Scientist: A binder has to displace water from a surface that mixes greasy, polar and charged groups. How can a 78-residue minibinder do that on UPF0102 protein DDY70_00505, from Eubacteriales?

The target sequence is: MKILDLLTPKRITGNYGEKQAAKYLRRHGYKILARNYVAAGAEIDLVARTRDTTVFVEVKTRREGHESPCEPRPASAVTPEKQRKIISAARAFMRRERAVSRLRFDIAEVILYDEKKPKVKEIRHLISAFSLDTAYQR

The starting binder is: DDEKDKIPLPSFLVRNPDNPNEYFLFLFAYRKSIGLYEMTITRLYIDESGRFRAEPVPETMEMDDEAFEKMLRELRSQ

Modelled complex:
Amino acid sequence: MKILDLLTPKRITGNYGEKQAAKYLRRHGYKILARNYVAAGAEIDLVARTRDTTVFVEVKTRREGHESPCEPRPASAVTPEKQRKIISAARAFMRRERAVSRLRFDIAEVILYDEKKPKVKEIRHLISAFSLDTAYQR
Amino acid sequence: DDEKDKIPLPSFLVRNPDNPNEYFLFLFAYRKSIGLYEMTITRLYIDESGRFRAEPVPETMEMDDEAFEKMLRELRSQ
């Protein structure tokens, strides 16, 4: 990876949807363990913890009135290739964890009002949005 | 709080090859609580009015050992 490729527009201006998703998760009892976690050639938007479960969250931001990437199913928002990459990075994260925990892959869909200034209308937390089954379909 | 959790590591200054008036300062730290390497980037440049600016890139990146070593190799080859 070229060093300058790390300077994406989202990184330079900030990722509002990701910040709002993190706030939402914290309000709902999750502890944020890592953001923009890079391992195994992939990046996970958020890594969070609730009770005995470590949750790897993909954040999808859209304006209201635009078609949801999570239709017809939450797994539709993330290609099988991307799902496999996320799972690989998640396993790398878990190898560093000493505590026993379960794994879960969620999507946080952040829906903004269709206005000039970003404002959250709704956050849809799609629990267990994909799994090994969906990532490795035969 | 966060300052006690972080072990600072060497920084790197990289010139933007496409804009000679802009540099990127790569800052690294090891976060003990999660066992990961944190990278932040600050843009250093002269704006249109001639003022020097130092603007942090808002997003940080957190890396495992392998990703961090790869990043260091890339930075050292600059």
């Amino acid at each position: 990876m070229k060093i300058l490729d790390l300077l994406t527009p989202k990184r330079i201006t900030g990722n509002y949807g990701e910040k709002q998703a993190a706030k939402y998760l914290r309000r709902h009892g999750y502890k944020i363990l890592a953001r923009n976690y890079v391992a195994a050639g992939a990046e996970i938007d958020l890594v969070a913890r609730t009770r005995d479960t470590t949750v790897f969250v993909e954040v999808k931001t859209r304006r209201e009135g635009h078609e949801s990437p999570c239709e017809p199913r939450p797994a539709s928002a993330v290609t099988p290739e991307k799902q496999r990459k996320i799972i690989s990075a998640a396993r790398a994260f878990m190898r560093r964890e000493r505590a026993v925990s379960r794994l879960r892959f969620d999507i946080a869909e952040v829906i903004l009002y269709d206005e000039k200034k970003p404002k959250v209308k709704e956050i849809r937390h799609l629990i267990s949005a994909f799994s090994l089954d969906t990532a490795y379909q035969r | 709080d966060d300052e006690k959790d972080k072990i600072p590591l060497p920084s790197f200054l990289v010139r933007n090859p496409d804009n000679p008036n802009e540099y990127f300062l790569f800052l690294f730290a090891y976060r003990k609580s999660i066992g990961l390497y944190e990278m932040t980037i600050t843009r250093l440049y002269i704006d249109e009015s001639g003022r020097f600016r130092a603007e942090p890139v808002p997003e940080t990146m957190e890396m495992d050992d392998e990703a961090f070593e790869k990043m260091l190799r890339e930075l050292r080859s600059q």

Colleague: All structures and binding effects here are computed, and none is measured. The start has no reliable pose on the target.

Scientist: Would p.Glu62Met, at a binder strand position with no established contacts, mature affinity?

Colleague: No, predicted affinity stays flat. The pose remains uncertain, so the start is still the current lead.

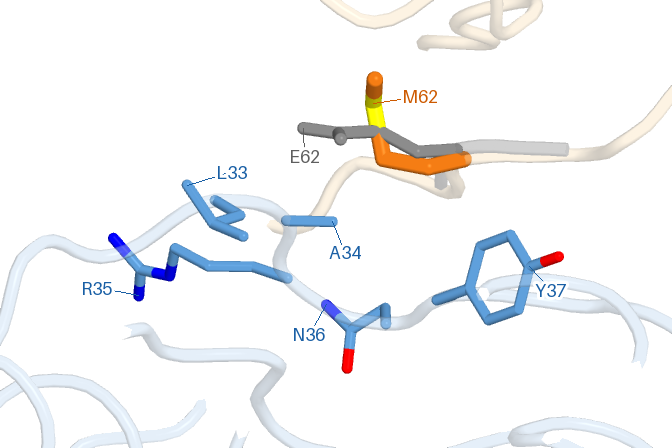
The p.Glu62Met edit near target Leu33 to Tyr37, with the old side chain gray, the new one orange and target residues blue. In every panel, a dashed line is a polar contact in that particular model; the text counts only contacts that most of the models share.

Scientist: Helical Ala67 also lacks established contacts. Would p.Ala67Leu hurt the binder's grip?

Colleague: Yes, it is predicted to weaken binding. Without a dependable pose, contacts cannot explain why.

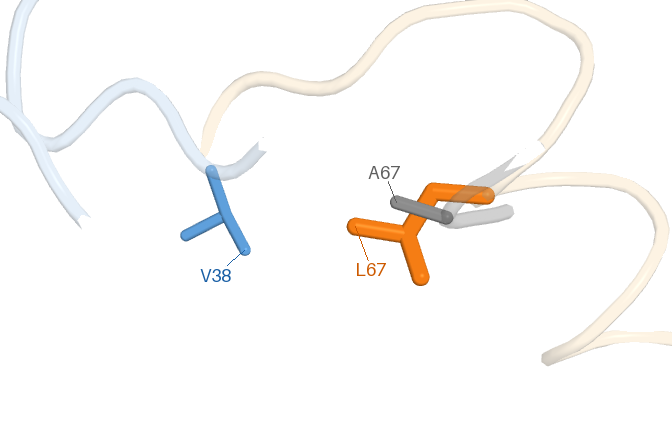
The p.Ala67Leu edit near target Val38.

Scientist: Back at Glu62, how is binding affected by p.Glu62His?

Colleague: Very positively, by prediction, making this the current lead. His62 rests on target Ala34, hydrogen-bonds to the Arg35 backbone, and pairs its own backbone with Arg35, Asn36 and Val38. Its compact, polar ring may suit this exposed strand edge.

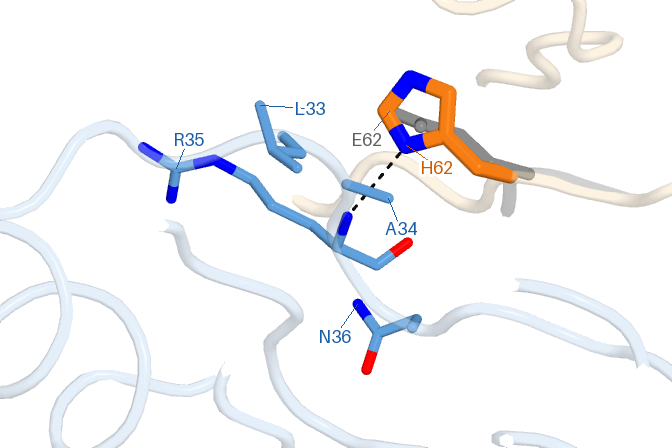
The p.Glu62His edit near target Leu33 to Asn36.

Scientist: Loop residue Val57 touches target Ile12. True or false: p.Val57Ile makes a weaker binder.

Colleague: False; predicted binding barely shifts. Ile57 keeps that contact while binder Phe24 loses it. The lead stands.

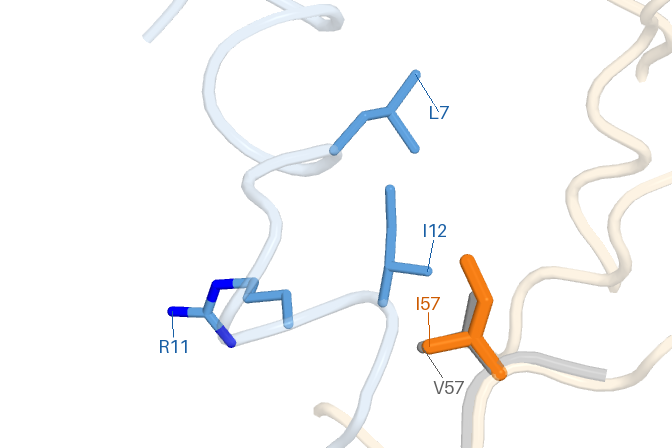
The p.Val57Ile edit near target Leu7, Arg11 and Ile12.

Scientist: Helical Asp65 forms a salt bridge with target Arg96. Would p.Asp65Trp mature affinity?

Colleague: No, computed affinity is about level. Tryptophan finds no lasting contact, so the bridge seems dispensable.

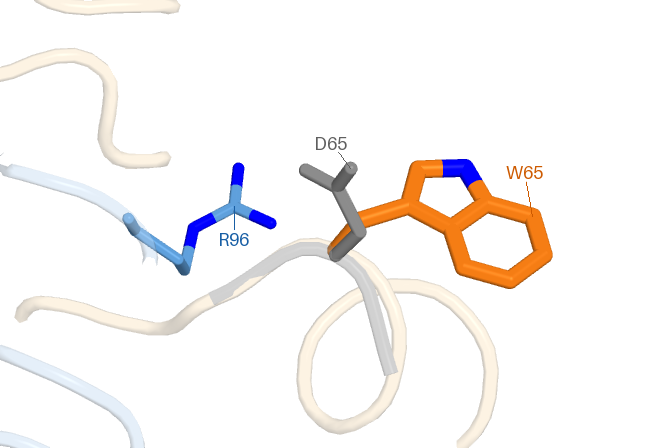
The p.Asp65Trp edit near target Arg96.

Scientist: Binder Ile34, Val57 and Leu75 touch target Leu33, Ile12 and Ile3, respectively. Would p.Ile34Leu + p.Val57Ile + p.Leu75Met hurt the grip?

Colleague: No, predicted binding holds steady. Leu34 only grazes target Leu33 and Arg96, while the other two keep their partners.

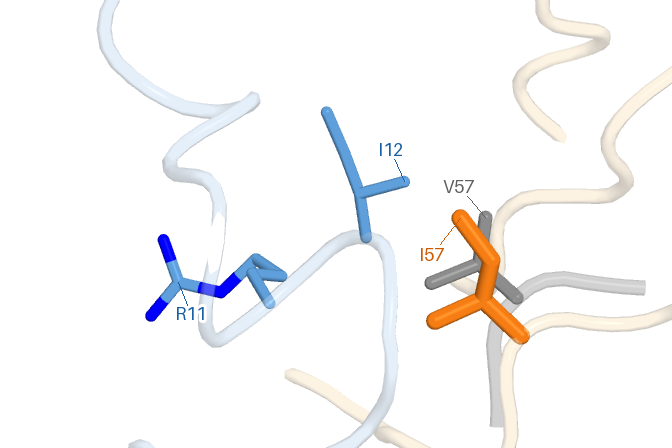
The p.Val57Ile edit near target Arg11 and Ile12.

Scientist: Helical Glu74 lies against target Ile3. What does p.Glu74Trp do?

Colleague: It lowers predicted binding. Tryptophan covers target Met1 to Ile3 and hydrogen-bonds to the Met1 backbone, but binder contacts with Leu4, Leu6 and Ile12 rearrange or vanish. Its bulk may displace the target's N-terminal segment.

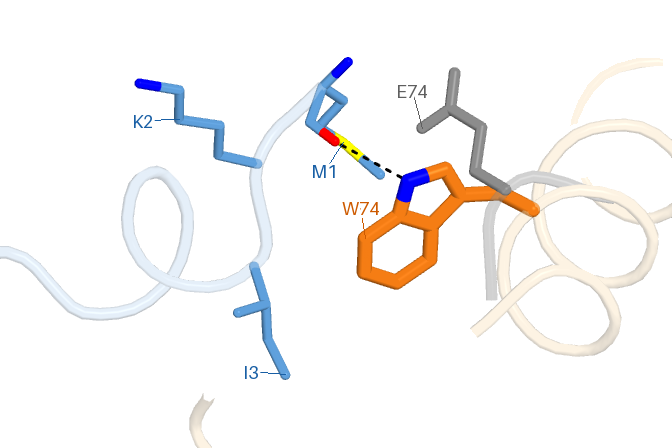
The p.Glu74Trp edit near target Met1, Lys2 and Ile3.

Scientist: His62 holds target Ala34 and the neighboring backbone. True or false: p.His62Ser weakens binding.

Colleague: True, in the prediction. Serine keeps the hydrogen bonds but trades target Ala34 for Tyr37, suggesting that histidine's fit matters beyond backbone pairing.

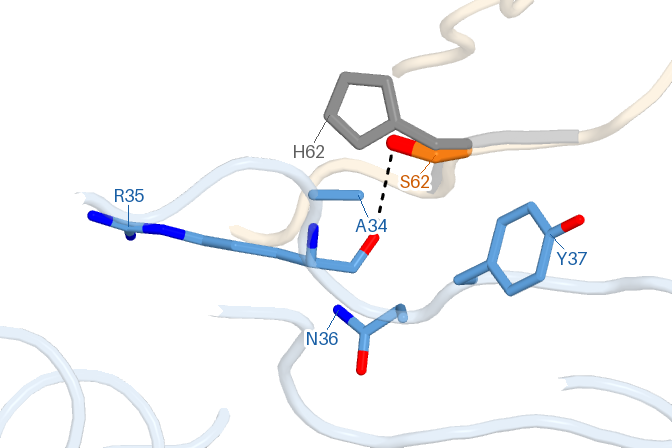
The p.His62Ser edit near target Ala34 to Tyr37.

Scientist: Binder Tyr37 has no lasting contact, Val57 touches target Ile12, and strand residue Met61 meets target Met1, Leu6, Asn36 and Val38. Would p.Tyr37Pro + p.Val57Ile + p.Met61Trp mature affinity?

Colleague: Yes, predicted affinity rises, and all three enter the current lead. Pro37 makes no steady contact, Ile57 stays on Ile12, and Trp61 spans target Leu6, Arg11 and Asn36. The broad ring may help, but this round cannot apportion credit.

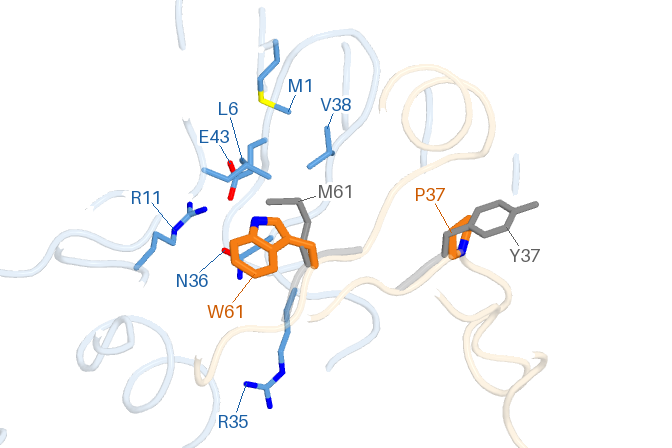
The p.Met61Trp and p.Tyr37Pro edits, with target residues including Leu6, Arg11 and Asn36.

Scientist: Helical Phe68 has no steady target partner. Would p.Phe68Tyr hurt the grip?

Colleague: No, modelled binding holds. Tyrosine finds no partner either.

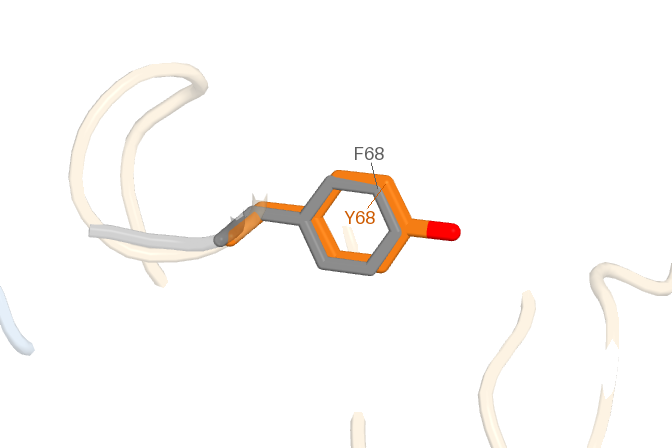
The p.Phe68Tyr edit, with no target residue close enough to draw.

Scientist: Binder Phe26, Ile34 and Arg43 contact target Ile3, Leu33 and Ile12, respectively. How is binding affected by p.Phe26Tyr + p.Ile34Leu + p.Arg43Asn?

Colleague: Hardly at all, by prediction. Tyr26 skims target Leu4 and Thr8, Leu34 keeps Leu33, and Asn43 lets go. Gains and losses might cancel, and the lead is unchanged.

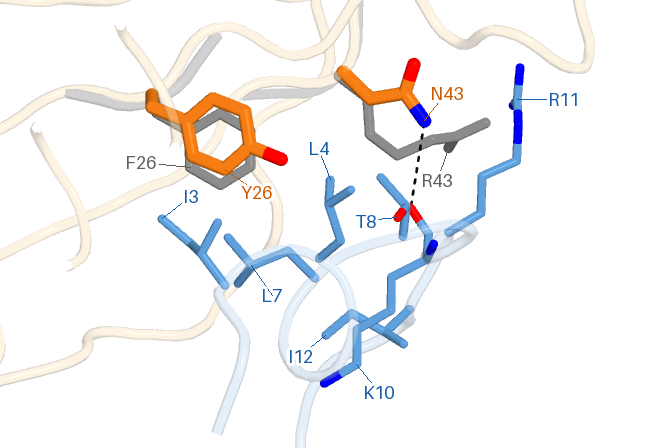
The p.Phe26Tyr and p.Arg43Asn edits, with target residues including Ile3, Leu4, Thr8 and Ile12.

Scientist: Take loop residue Ile34 alone, on target Leu33. True or false: p.Ile34Leu weakens binding.

Colleague: False, predicted binding strengthens, giving a new current lead. Leucine keeps that partner, and binder Glu59 gains packing on target Asn15. Branching farther from the backbone may fit better, a benefit perhaps masked in the earlier combinations.

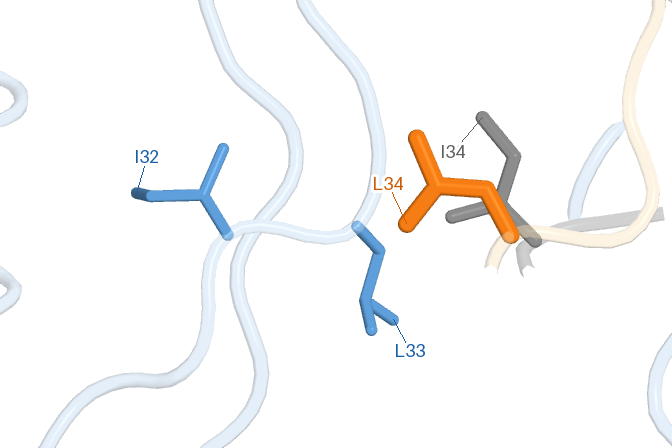
The p.Ile34Leu edit near target Ile32 and Leu33.

Scientist: Loop residue Pro58 sits on target Thr13 and Gly14, its backbone hydrogen-bonded to Lys19. Would p.Pro58Lys mature affinity?

Colleague: No, it erodes predicted affinity. Lysine merely brushes target Lys19. Proline probably shapes this loop, and two positive charges are poor neighbors.

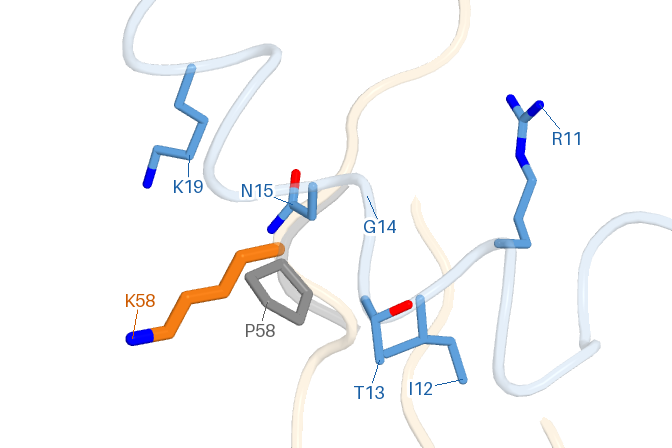
The p.Pro58Lys edit near target Thr13, Gly14 and Lys19.

Scientist: Leu34 touches target Leu33, Trp61 spans Leu6, Arg11 and Asn36, and Phe68 has no partner. Would p.Leu34Ile + p.Trp61Met + p.Phe68Tyr hurt the grip?

Colleague: Yes, predicted binding falls sharply. Ile34 keeps Leu33 and Tyr68 stays free, but Met61 reaches only Asn36 and Val38, and binder Pro58 loses target Thr13 and Lys19. The two reversions may compound each other.

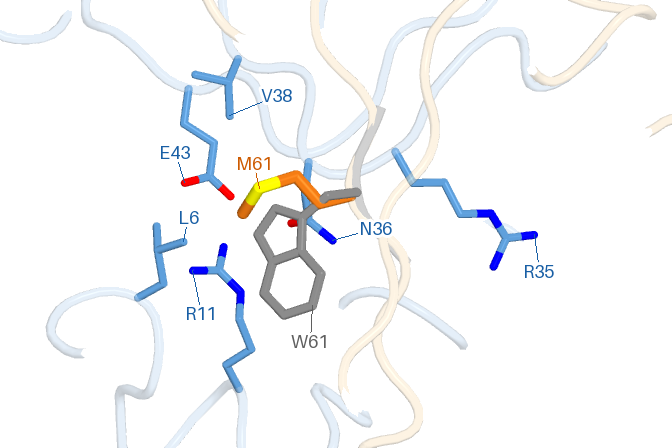
The p.Trp61Met edit, with target residues including Leu6, Arg11, Asn36 and Val38.

Scientist: Strand residue Arg43 leans on target Ile12. How does p.Arg43Lys affect binding?

Colleague: It doesn't, really, in the prediction. Lysine scarcely reaches Ile12, so that contact looks secondary.

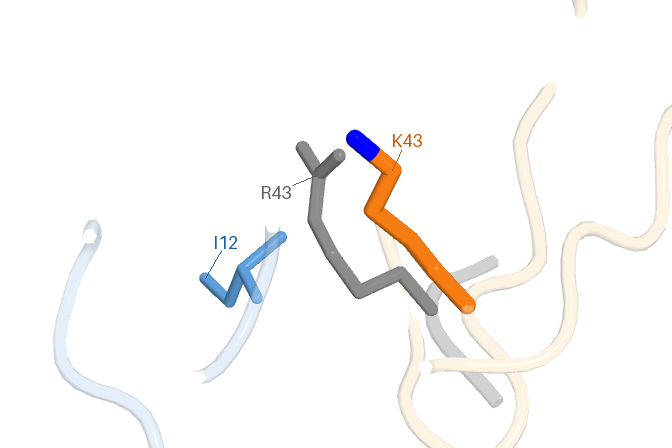
The p.Arg43Lys edit near target Ile12.

Scientist: Leu34 rests on target Leu33. True or false: p.Leu34Val weakens binding.

Colleague: True, as modelled. Valine only grazes Leu33. It is shorter and, like isoleucine, branches beside the backbone, which may fit poorly.

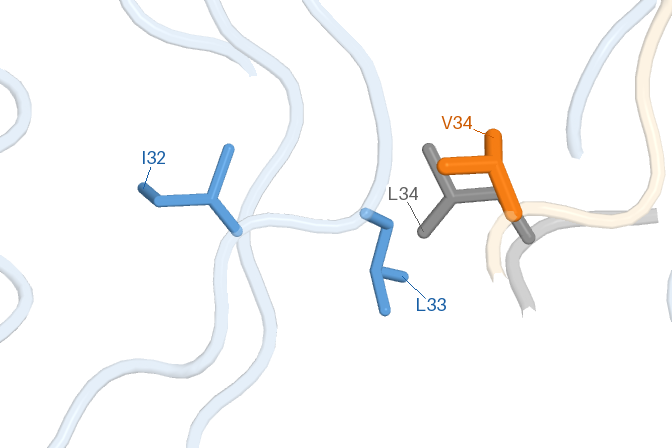
The p.Leu34Val edit near target Ile32 and Leu33.

Scientist: Loop residue Glu59 touches target Arg11 and hydrogen-bonds with Asn15 and Asn36, close to negatively charged Glu18. Would p.Glu59Thr mature affinity?

Colleague: No, predicted affinity stays flat. Threonine makes just a hydrogen bond to the Arg11 backbone. Relief from repulsion may offset the lost contacts.

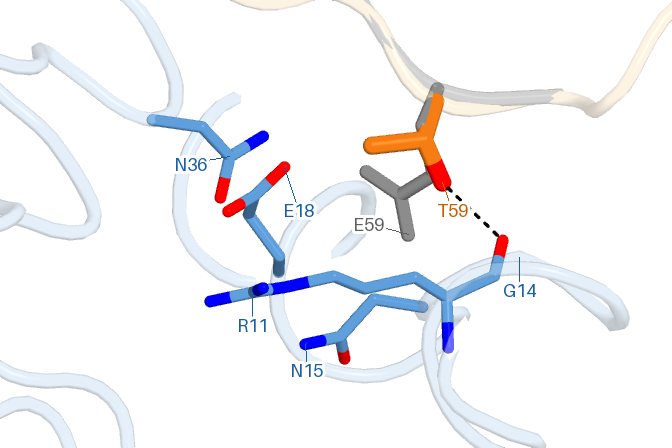
The p.Glu59Thr edit near target Arg11, Asn15, Glu18 and Asn36.

Scientist: Strand residue Leu36 nestles against target Tyr37 and Arg96. Would p.Leu36His hurt the grip?

Colleague: Yes, the predicted loss is large. Histidine only skims those residues, Leu33 and Ala34, and binder Leu34 loses its contact. A flat, polar ring probably suits this greasy spot badly.

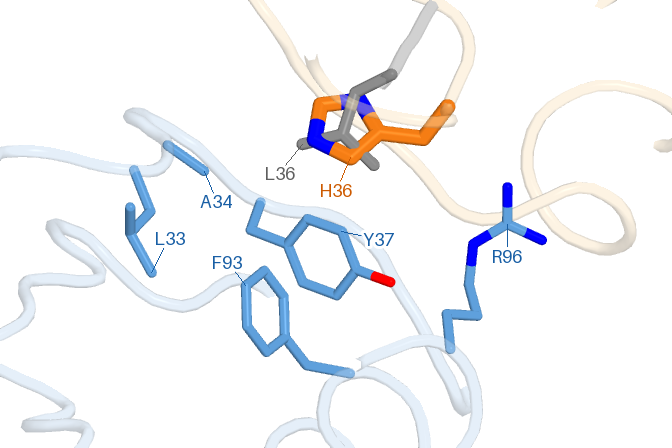
The p.Leu36His edit near target Leu33, Ala34, Tyr37, Phe93 and Arg96.

Scientist: Trp61 lies across target Leu6, Arg11 and Asn36. How is binding affected by p.Trp61Met alone?

Colleague: Negatively, by prediction. Methionine keeps Leu6 and Asn36 but swaps Arg11 for Val38, and the binder's adjoining loop loses contacts with target Thr13 and Asn15. This isolates tryptophan's benefit, plausibly a broad face for both leucine and arginine.

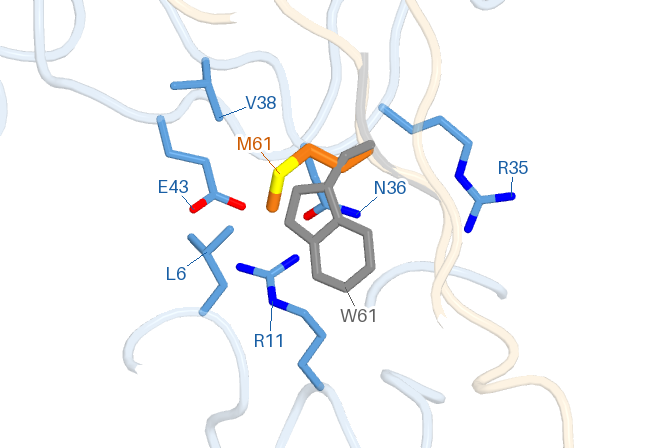
The p.Trp61Met edit, with target residues including Leu6, Arg11, Asn36 and Val38.

Scientist: Which design comes out best?

Colleague: The one carrying p.Ile34Leu + p.Tyr37Pro + p.Val57Ile + p.Met61Trp + p.Glu62His. Its modelled interface is confident, and its predicted binding far exceeds the start's.

Its sequence is: DDEKDKIPLPSFLVRNPDNPNEYFLFLFAYRKSLGLPEMTITRLYIDESGRFRAEPIPETWHMDDEAFEKMLRELRSQ

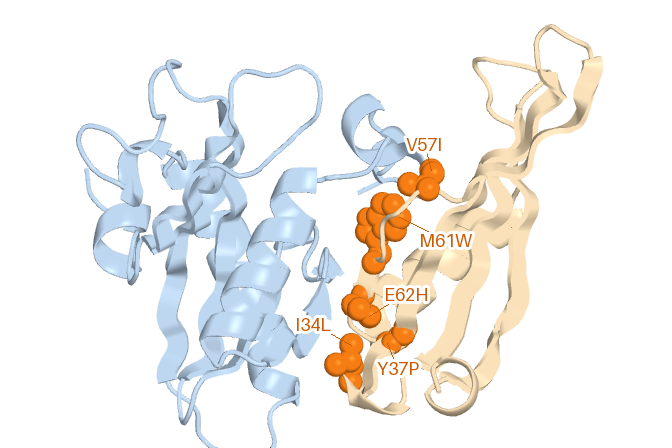
The final complex, with the target pale blue, the binder pale orange and changed side chains as orange spheres.

Scientist: So what does this target want?

Colleague: The predictions favor backbone pairing along target Arg35 to Val38, with binder His62 against Ala34 and Trp61 across Leu6, Arg11 and Asn36. They favor leucines at binder 34 and 36, facing target Leu33, Tyr37 and Arg96, and Pro58 against Thr13 and Gly14. Binder Phe24, Phe26, Met71 and Leu75 supply greasy cover for target Ile3, Leu4 and Leu7, though their separate contributions are untested.

Binder positions 43, 57, 59, 65 and 68 tolerate the substitutions tried. The predictions disfavor histidine at 36, lysine at 58, tryptophan at 74, isoleucine or valine at 34, methionine at 61, and glutamate, methionine or serine at 62.